# Editing a nanobody against a YbjN domain-containing protein

The target was a YbjN domain-containing protein from Mycobacteriales, possibly just one domain of it: MSETTTAEELQARAGACLERYDVPVQVEDGGLGFQYDGALCSLRGVNLAPGLDVLTLTCVLAWDRPLKPQLHKRVAERNAGLQFGSITVIGHDKQADVILRYTFPAAGLDDEALATMLLLVLSGAGRARQGLLP

The starting binder was this nanobody: QVQLVEYGGGSVQAGGYLRLSCVASGSTISFNLMGWYRQAPGKERELVASITSGGDAKYADSVKGRFTISRDNAKNTVYLQMNSLKPEDTAVYYCAAIGIGLYYRKYWGQGTQVTVSS

Structure prediction before any mutation:
């Protein structure tokens, strides 16, 4: 008999929070997929240790941008203004994708606190993406 | 293990058409972005077209109006319809995909040759 893990339950709670705030999610292998202000996002519940379930949020803020010094400068400026998470430039040849990632313990948050954290991180991701648009 | 395999390459005369497909296998990972790149001899690899899981497409200026990207999310397959082909379109065409799970990952195919003759 297969049981749903606590990390999977946490992920489902987070998905329900997003849906209640009009962010529709798709169940994907290993997580929840969605878009927020144009960013391509994934949210996953992960057990890191006994009693430690976390949510990992990953957002592709920009993709296939020219890998030039101005991109690095814009990313650094946006990182300096982030409250939650960090932005990384991933190069592939002369192109780059720009991702934001944030991992946080969430099992002890009630639904209101969980929704607040998710929306704060996503709002920051949206603002960071706006600063990276040409 | 994820593998991207390109199909549909070949030789055509200028003005002709080809349809490329790229099938992802070896994983149930859903891909947030899939796309096509090309590399001509002596040149750097360049983006041709990309498409999000939601269907939003982006094209290089050199192919707009001639090429159309589409995808089938259920099959993890991306397509490139190439119309009005020119000798300048001659290149190895590579499929790429971005999957997000615990980590961001970008996957590449091995490429398929497209040759357009005058």
């Amino acid at each position: 008999m297969s049981e749903t893990t606590t990390a999977e339950e946490l992920q489902a709670r987070a998905g329900a929070c997003l849906e209640r705030y009009d962010v529709p999610v798709q169940v994907e292998d290993g997580g929840l997929g969605f878009q927020y202000d144009g960013a391509l996002c994934s949210l996953r519940g992960v057990n890191l240790a006994p009693g430690l379930d976390v949510l990992t949020l990953t957002c592709v803020l920009a993709w296939d941008r020219p890998l030039k010094p101005q991109l690095h400068k814009r990313v650094a400026e946006r990182n300096a203004g982030l409250q939650f998470g960090s932005i990384t430039v991933i190069g592939h040849d002369k192109q780059a994708d720009v991702i934001l990632r944030y991992t946080f313990p969430a099992a002890g948050l009630d639904d209101e606190a969980l929704a607040t954290m998710l929306l704060l991180v996503l709002s920051g991701a949206g603002r960071a993406r706006q600063g990276l648009l040409p | 293990q994820v593998q991207l395999v390109e199909y549909g390459g070949g030789s055509v005369q200028a003005g002709g058409y080809l349809r490329l497909s790229c099938v992802a296998s070896g994983s149930t990972i859903s891909f947030n972005l899939m796309g096509w790149y090309r590399q001509a001899p002596g040149k750097e690899r360049e983006l041709v077209a990309s498409i999000t899981s939601g269907g939003d497409a982006k094209y290089a200026d050199s192919v707009k109006g001639r090429f159309t990207i589409s995808r089938d999310n259920a099959k993890n397959t991306v397509y490139l319809q190439m119309n009005s082909l020119k000798p300048e379109d001659t290149a190895v065409y590579y499929c790429a995909a971005i999957g997000i799970g615990l980590y961001y990952r970008k996957y590449w195919g091995q490429g398929t040759q497209v040759t357009v003759s005058s």

Let's get our bearings. The site lay mostly on the target's strands, where hydrophobic Leu40, Val60, Trp63, Ile90 and Ile99 sat among acidic Glu28, Asp64 and Asp97 and basic Arg44 and Arg101. Loops added Asp29 and Asp93. We'll number each chain sequentially, without an antibody numbering scheme.

None of these binders was made or assayed; all structures and outcomes were computed. Each design was built on the best one so far, which we'll call the baseline.

## Tyr103His/Tyr104Asn

These edits changed neighbors in the binder's CDR3 loop. Tyr103 only grazed target Arg101, while Tyr104 lay against target Ile90, Asp97 and Ile99 and hydrogen-bonded to His92 and Asp97.

This variant was predicted to be a far weaker binder than the baseline. It had no reliable bound pose, and we can't separate the edits' effects.

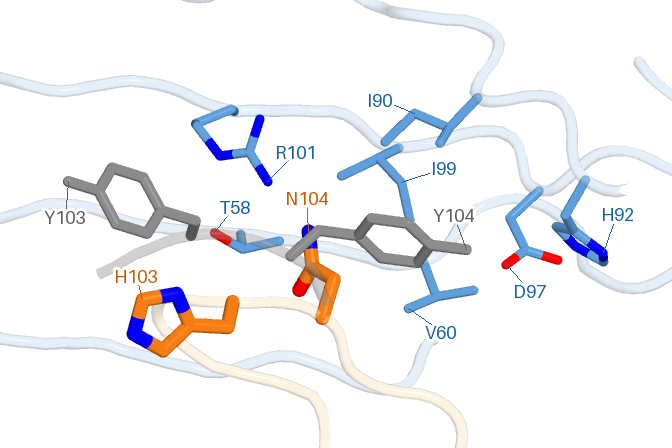
Tyr103His/Tyr104Asn near target Ile90, Asp97, Ile99 and Arg101, with old side chains gray, new ones orange and target residues blue. Each close-up shows one of several predicted models, with close polar atoms joined by dashes; the description keeps to bonds found in a majority of the models.

## Tyr104Lys

Here only binder Tyr104 changed, trading the ring beside target Ile90 and Ile99 for a flexible, positive chain.

Honestly, the mutant looked like a large step backward in the prediction. It couldn't be placed confidently, perhaps because lysine offered those isoleucines no flat surface.

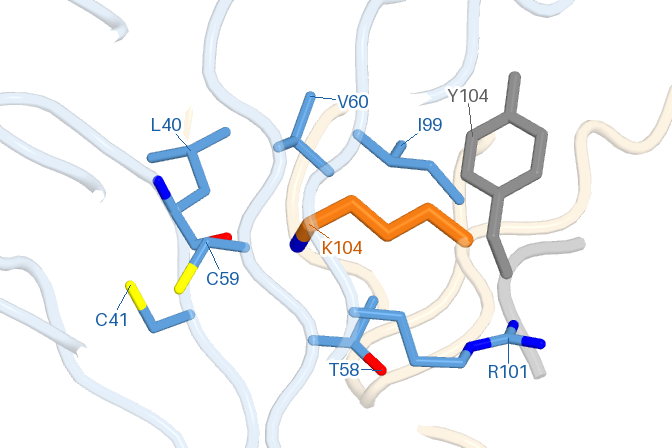
Tyr104Lys laid onto the earlier design's pose, near target Val60, Ile99 and Arg101.

## Thr28Asn

Over in CDR1, binder Thr28, which just brushed target Asp29, became asparagine.

For predicted binding, the edit was about neutral, and the baseline stood. Asn28 made no lasting contact, so there was probably little at stake.

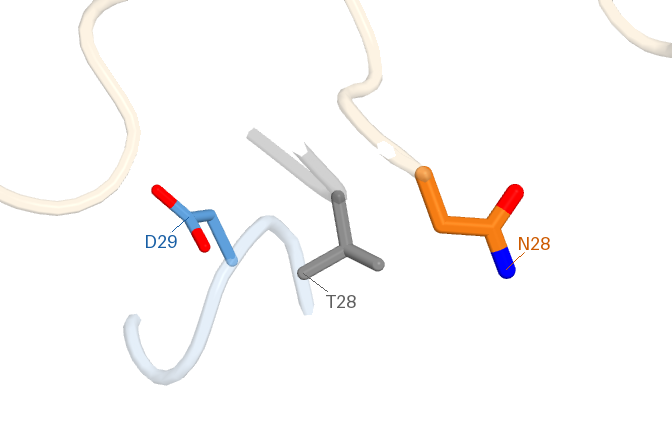
Thr28Asn beside target Asp29.

## Tyr104Trp

This design put a larger aromatic where binder Tyr104 met target Ile90, Asp97 and Ile99.

With tryptophan in place, the binder was expected to bind much more loosely. No dependable pose emerged. Being aromatic apparently wasn't enough: tyrosine's size, its hydroxyl or both may have mattered.

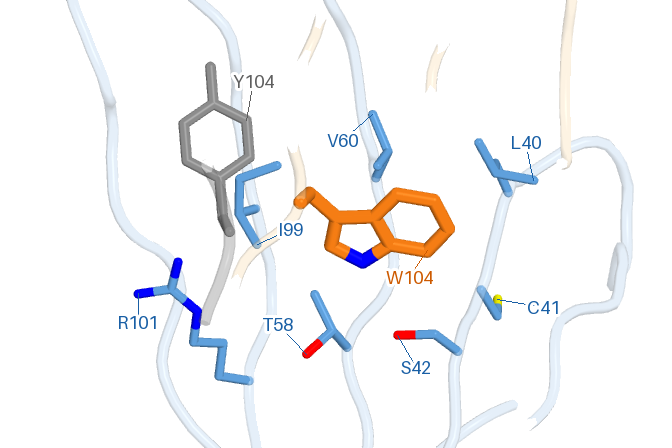
Tyr104Trp with target Thr58, Val60, Ile99 and Arg101.

## Gly101Ser

Binder Gly101, in CDR3, made only glancing contact with target Arg44 and Thr58.

Consider serine there, which improved modelled binding and entered the baseline. Ser101 rested against target Asp29 and hydrogen-bonded to Arg44 and the backbone of Asp29 and Gly31. These bonds likely outweighed the loss of binder Ile100's backbone bond to target Ser42.

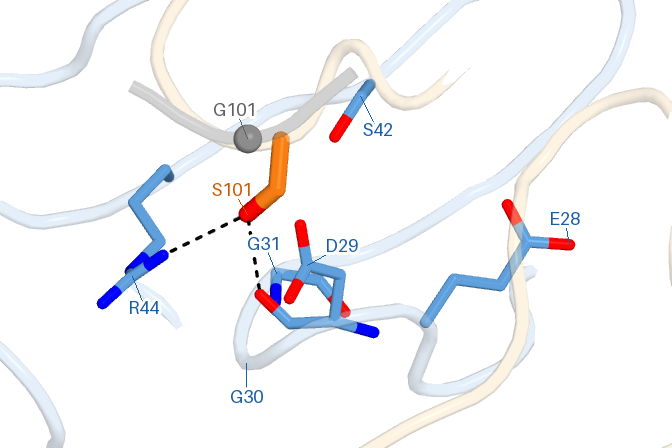
Gly101Ser among target Asp29, Gly31, Ser42 and Arg44.

## Lys106Arg

Binder Lys106, also in CDR3, formed salt bridges with target Asp64 and Asp97 and leaned on His92.

Introduced here, arginine was a predicted improvement and was carried forward. It kept the same partners, while the backbones of binder Ile100 and Ser101 gained hydrogen bonds to target Ser42. Its broad guanidinium group may have spanned the aspartates better.

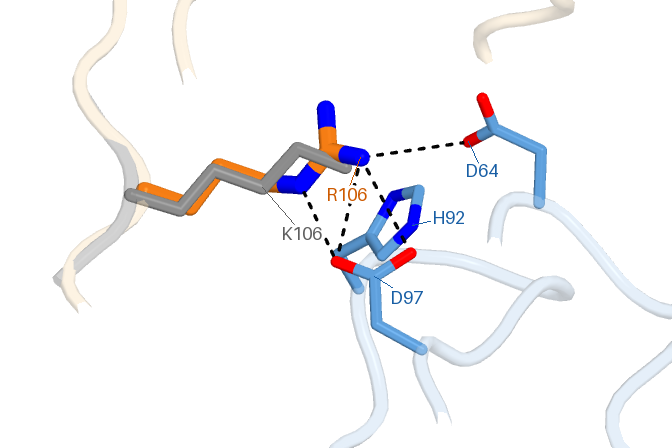
Lys106Arg with target Asp64, His92 and Asp97.

## Tyr104Asp

A short acid replaced binder Tyr104, which still covered target Ile90 and Ile99 and hydrogen-bonded to Asp97.

Against the baseline, this was a much weaker binder in the calculation. Asp104 formed a salt bridge with target Arg101 but gave up tyrosine's contacts, apparently a poor trade.

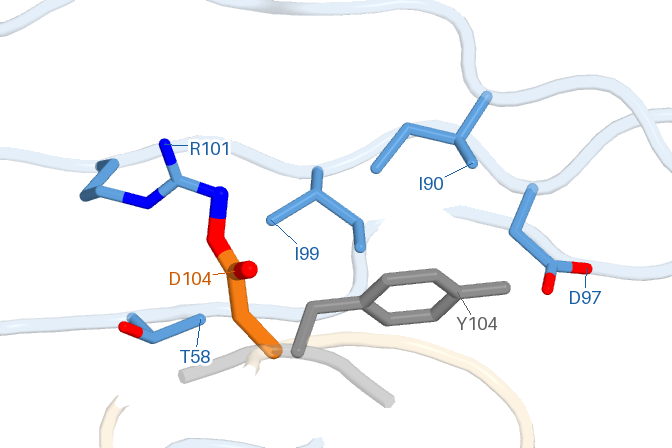
Tyr104Asp near target Ile90, Asp97, Ile99 and Arg101.

## Ser30Lys/Tyr103Gly

These edits spanned CDR1 and CDR3. Binder Ser30 had hydrogen-bonded to target Glu28, and binder Tyr103 had scarcely reached target Arg101.

The double mutant looked like an improvement in the model and became the baseline. Lys30 made a salt bridge with target Glu28 and hydrogen-bonded to Gln26 and, through its backbone, Asp29. Gly103 had no stable partner. Lysine plausibly suited this acidic patch, but neither edit was tried alone, so neither gets the credit.

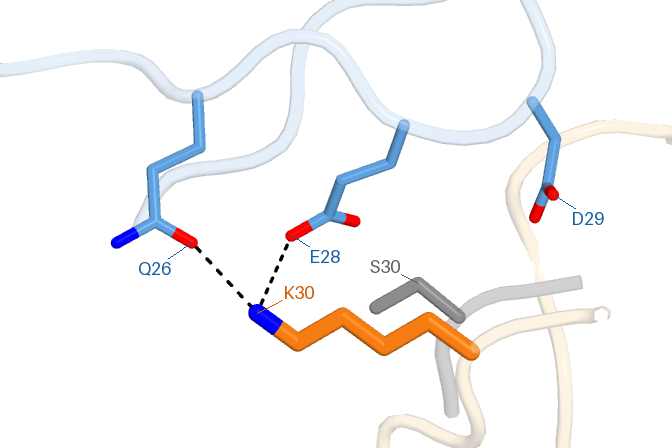
Ser30Lys with target Gln26, Glu28 and Asp29.

## Gly54Leu

In CDR2, leucine replaced binder Gly54, which had no consistent contact with the target.

For computed binding, the edit was essentially neutral and wasn't kept. Leu54 reached target Gln35, but binder Ser101 lost its hold on target Asp29, possibly cancelling any gain.

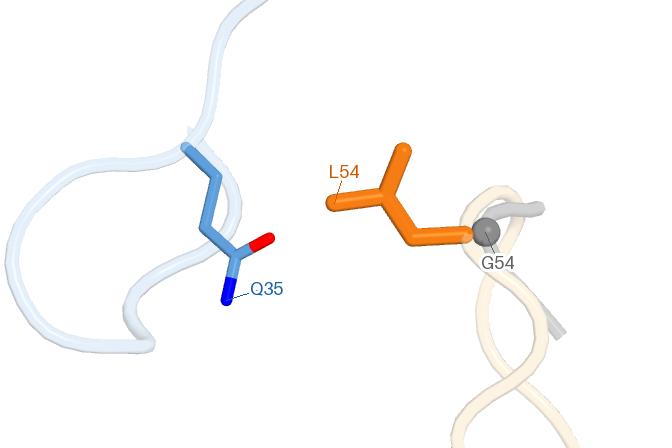
Gly54Leu beside target Gln35.

## Leu33Tyr

Binder Leu33, a CDR1 residue nestled against target Trp63, became tyrosine.

Once edited, the binder was predicted to bind more loosely. Tyr33 still met Trp63 and added a hydrogen bond to target Asp64, but binder Ser50 lost its bond to that aspartate, and binder Lys58 its bond to Trp63's backbone. The larger ring may have displaced its neighbors.

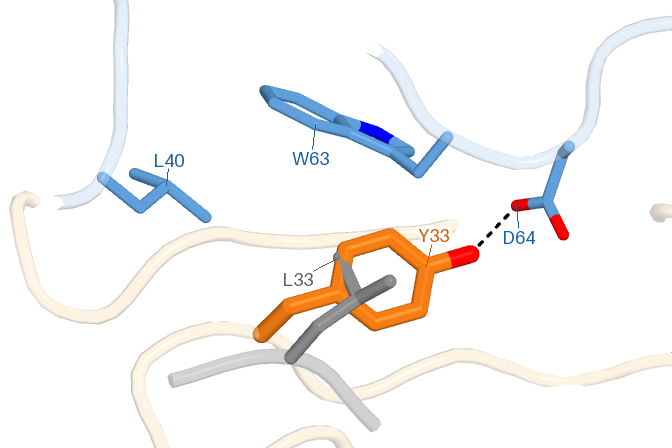
Leu33Tyr with target Leu40, Trp63 and Asp64.

## Leu102Lys

In CDR3, binder Leu102 only skimmed target Asp29 and Arg44.

Take lysine at this position, which left predicted binding about the same and wasn't retained. It formed a salt bridge with Asp29, but binder Lys30 and Ser101 lost their hydrogen bonds to that residue, suggesting an even exchange.

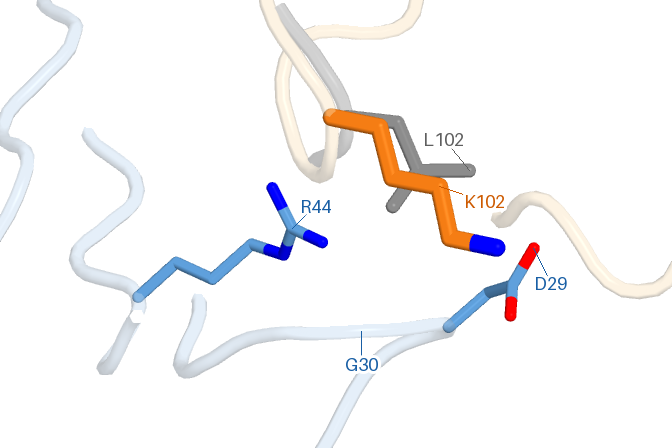
Leu102Lys near target Asp29, Gly30 and Arg44.

## Gly103Thr

Binder Gly103, which had no regular partner on the target, became threonine.

In this binder, the edit was a setback for modelled binding. Thr103 hydrogen-bonded to target Arg101, yet binder Lys30, Leu47 and Lys58 lost contacts. A branched side chain may have constrained the loop, though the contacts don't establish that.

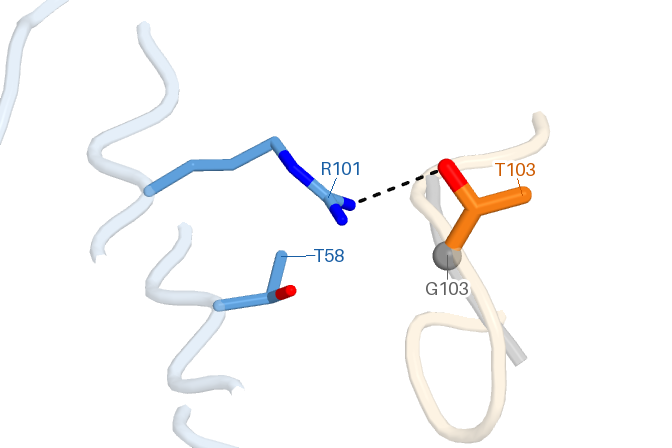
Gly103Thr with target Thr58 and Arg101.

## Ser101Lys

Lysine replaced binder Ser101, then hydrogen-bonded to target Asp29.

The variant was computed to be a weaker binder than the baseline. Lys101 lay along target Glu28, Asp29 and Gly30 and bonded to Asp29's backbone, while binder Lys30 lost contacts there. Perhaps the lysines competed for the same patch.

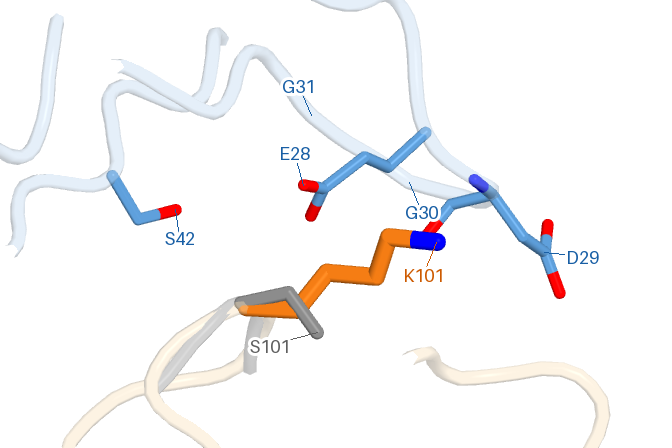
Ser101Lys alongside target Glu28, Asp29 and Gly30.

## Leu102Phe

This design put an aromatic ring in place of binder Leu102, still on the fringe of target Asp29 and Arg44.

Frankly, the prediction looked like a wash, and leucine stayed. Phe102 settled against target Asp29 and Gly30, but binder Lys30 and Ser101 lost hydrogen bonds to Asp29, which may have offset the packing.

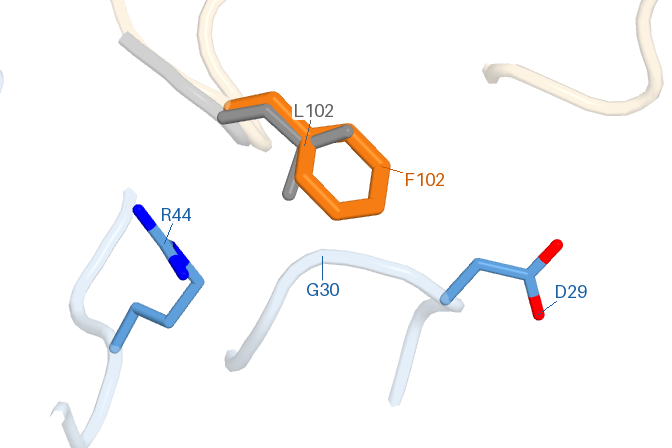
Leu102Phe near target Asp29, Gly30 and Arg44.

## Tyr104Glu

Glutamate replaced binder Tyr104, with its ring on target Ile90 and Ile99 and its hydrogen bond to Asp97.

For predicted binding, the edit was severely detrimental. Glu104 reached both isoleucines and formed a salt bridge with target Arg101, but lost Asp97. A carboxylate probably suited this hydrophobic, partly acidic surface poorly.

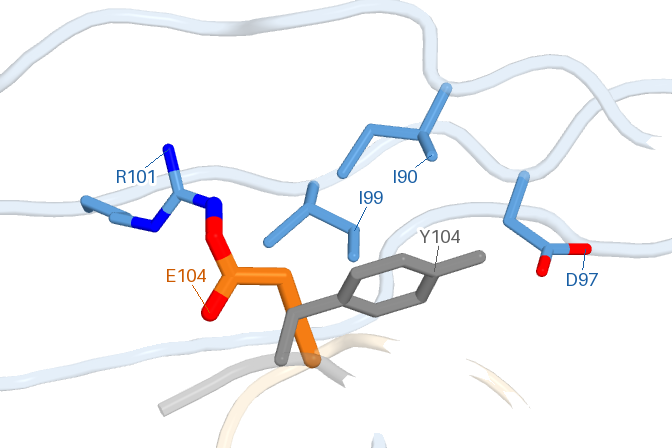
Tyr104Glu with target Ile90, Asp97, Ile99 and Arg101.

## Thr28Asn, revisited

Asparagine again replaced binder Thr28, which in the updated baseline still lightly touched target Asp29.

With the edit made, the binder was expected to bind about as before, so threonine remained. Asn28 again found no steady partner. Binder Phe31 gained contacts as Lys30 lost some, possibly balancing out.

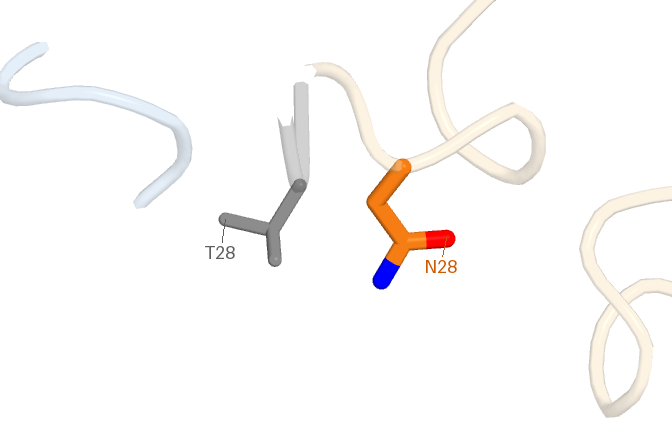
Thr28Asn with the old binder laid onto the new pose and no target residue close enough to draw.

## Leu102Tyr

Binder Leu102 still had only faint contact with target Asp29 and Arg44.

Consider tyrosine there, which improved predicted binding and was kept. Tyr102 lay against target Asp29, Gly30 and Arg44 and hydrogen-bonded to Asp29 and Gly30's backbone. Since phenylalanine had made little difference, the hydroxyl was the likely advantage.

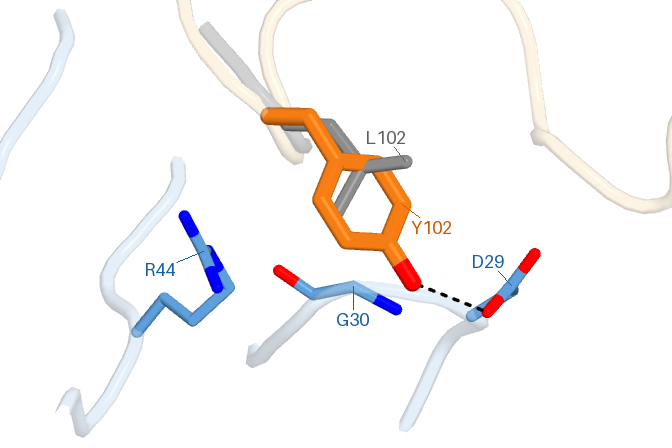
Leu102Tyr near target Asp29, Gly30 and Arg44.

## Ser30Lys/Gly101Ser/Leu102Tyr/Tyr103Gly/Lys106Arg

The best design carried these edits and was predicted to bind far better than the starting nanobody: QVQLVEYGGGSVQAGGYLRLSCVASGSTIKFNLMGWYRQAPGKERELVASITSGGDAKYADSVKGRFTISRDNAKNTVYLQMNSLKPEDTAVYYCAAIGISYGYRRYWGQGTQVTVSS

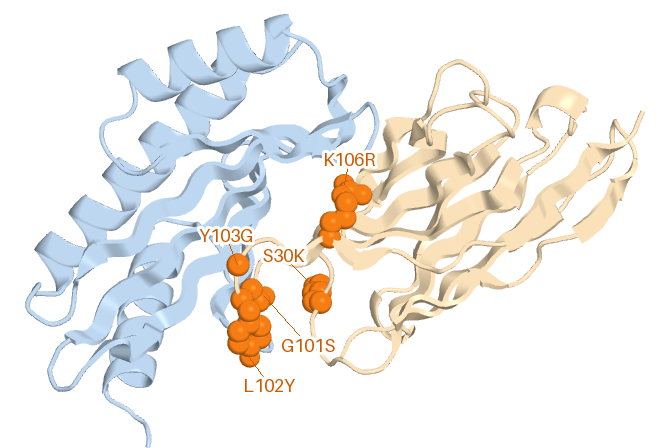
The whole final complex, with the target pale blue, the binder pale orange and side chains that differ from the start as orange spheres.

So what did this target want? Above all, the predictions favored tyrosine at binder position 104, covering target Ile90 and Ile99 and bonding to Asp97. Elsewhere in CDR3, they favored small, polar serine at 101 and tyrosine at 102 against the target's Asp29 loop, and arginine at 106 between target Asp64 and Asp97. Binder Lys30 and Gly103 were favored as a pair. Binder Ile100 and framework Tyr37 and Arg45 also supplied contacts, but were never varied.

The predictions argued against charged residues or tryptophan at binder position 104, lysine at 101, threonine at 103 and tyrosine in place of leucine at 33. The edits at 28 and 54 offered no clear gain. A new salt bridge or hydrogen bond was often not enough when existing contacts gave way.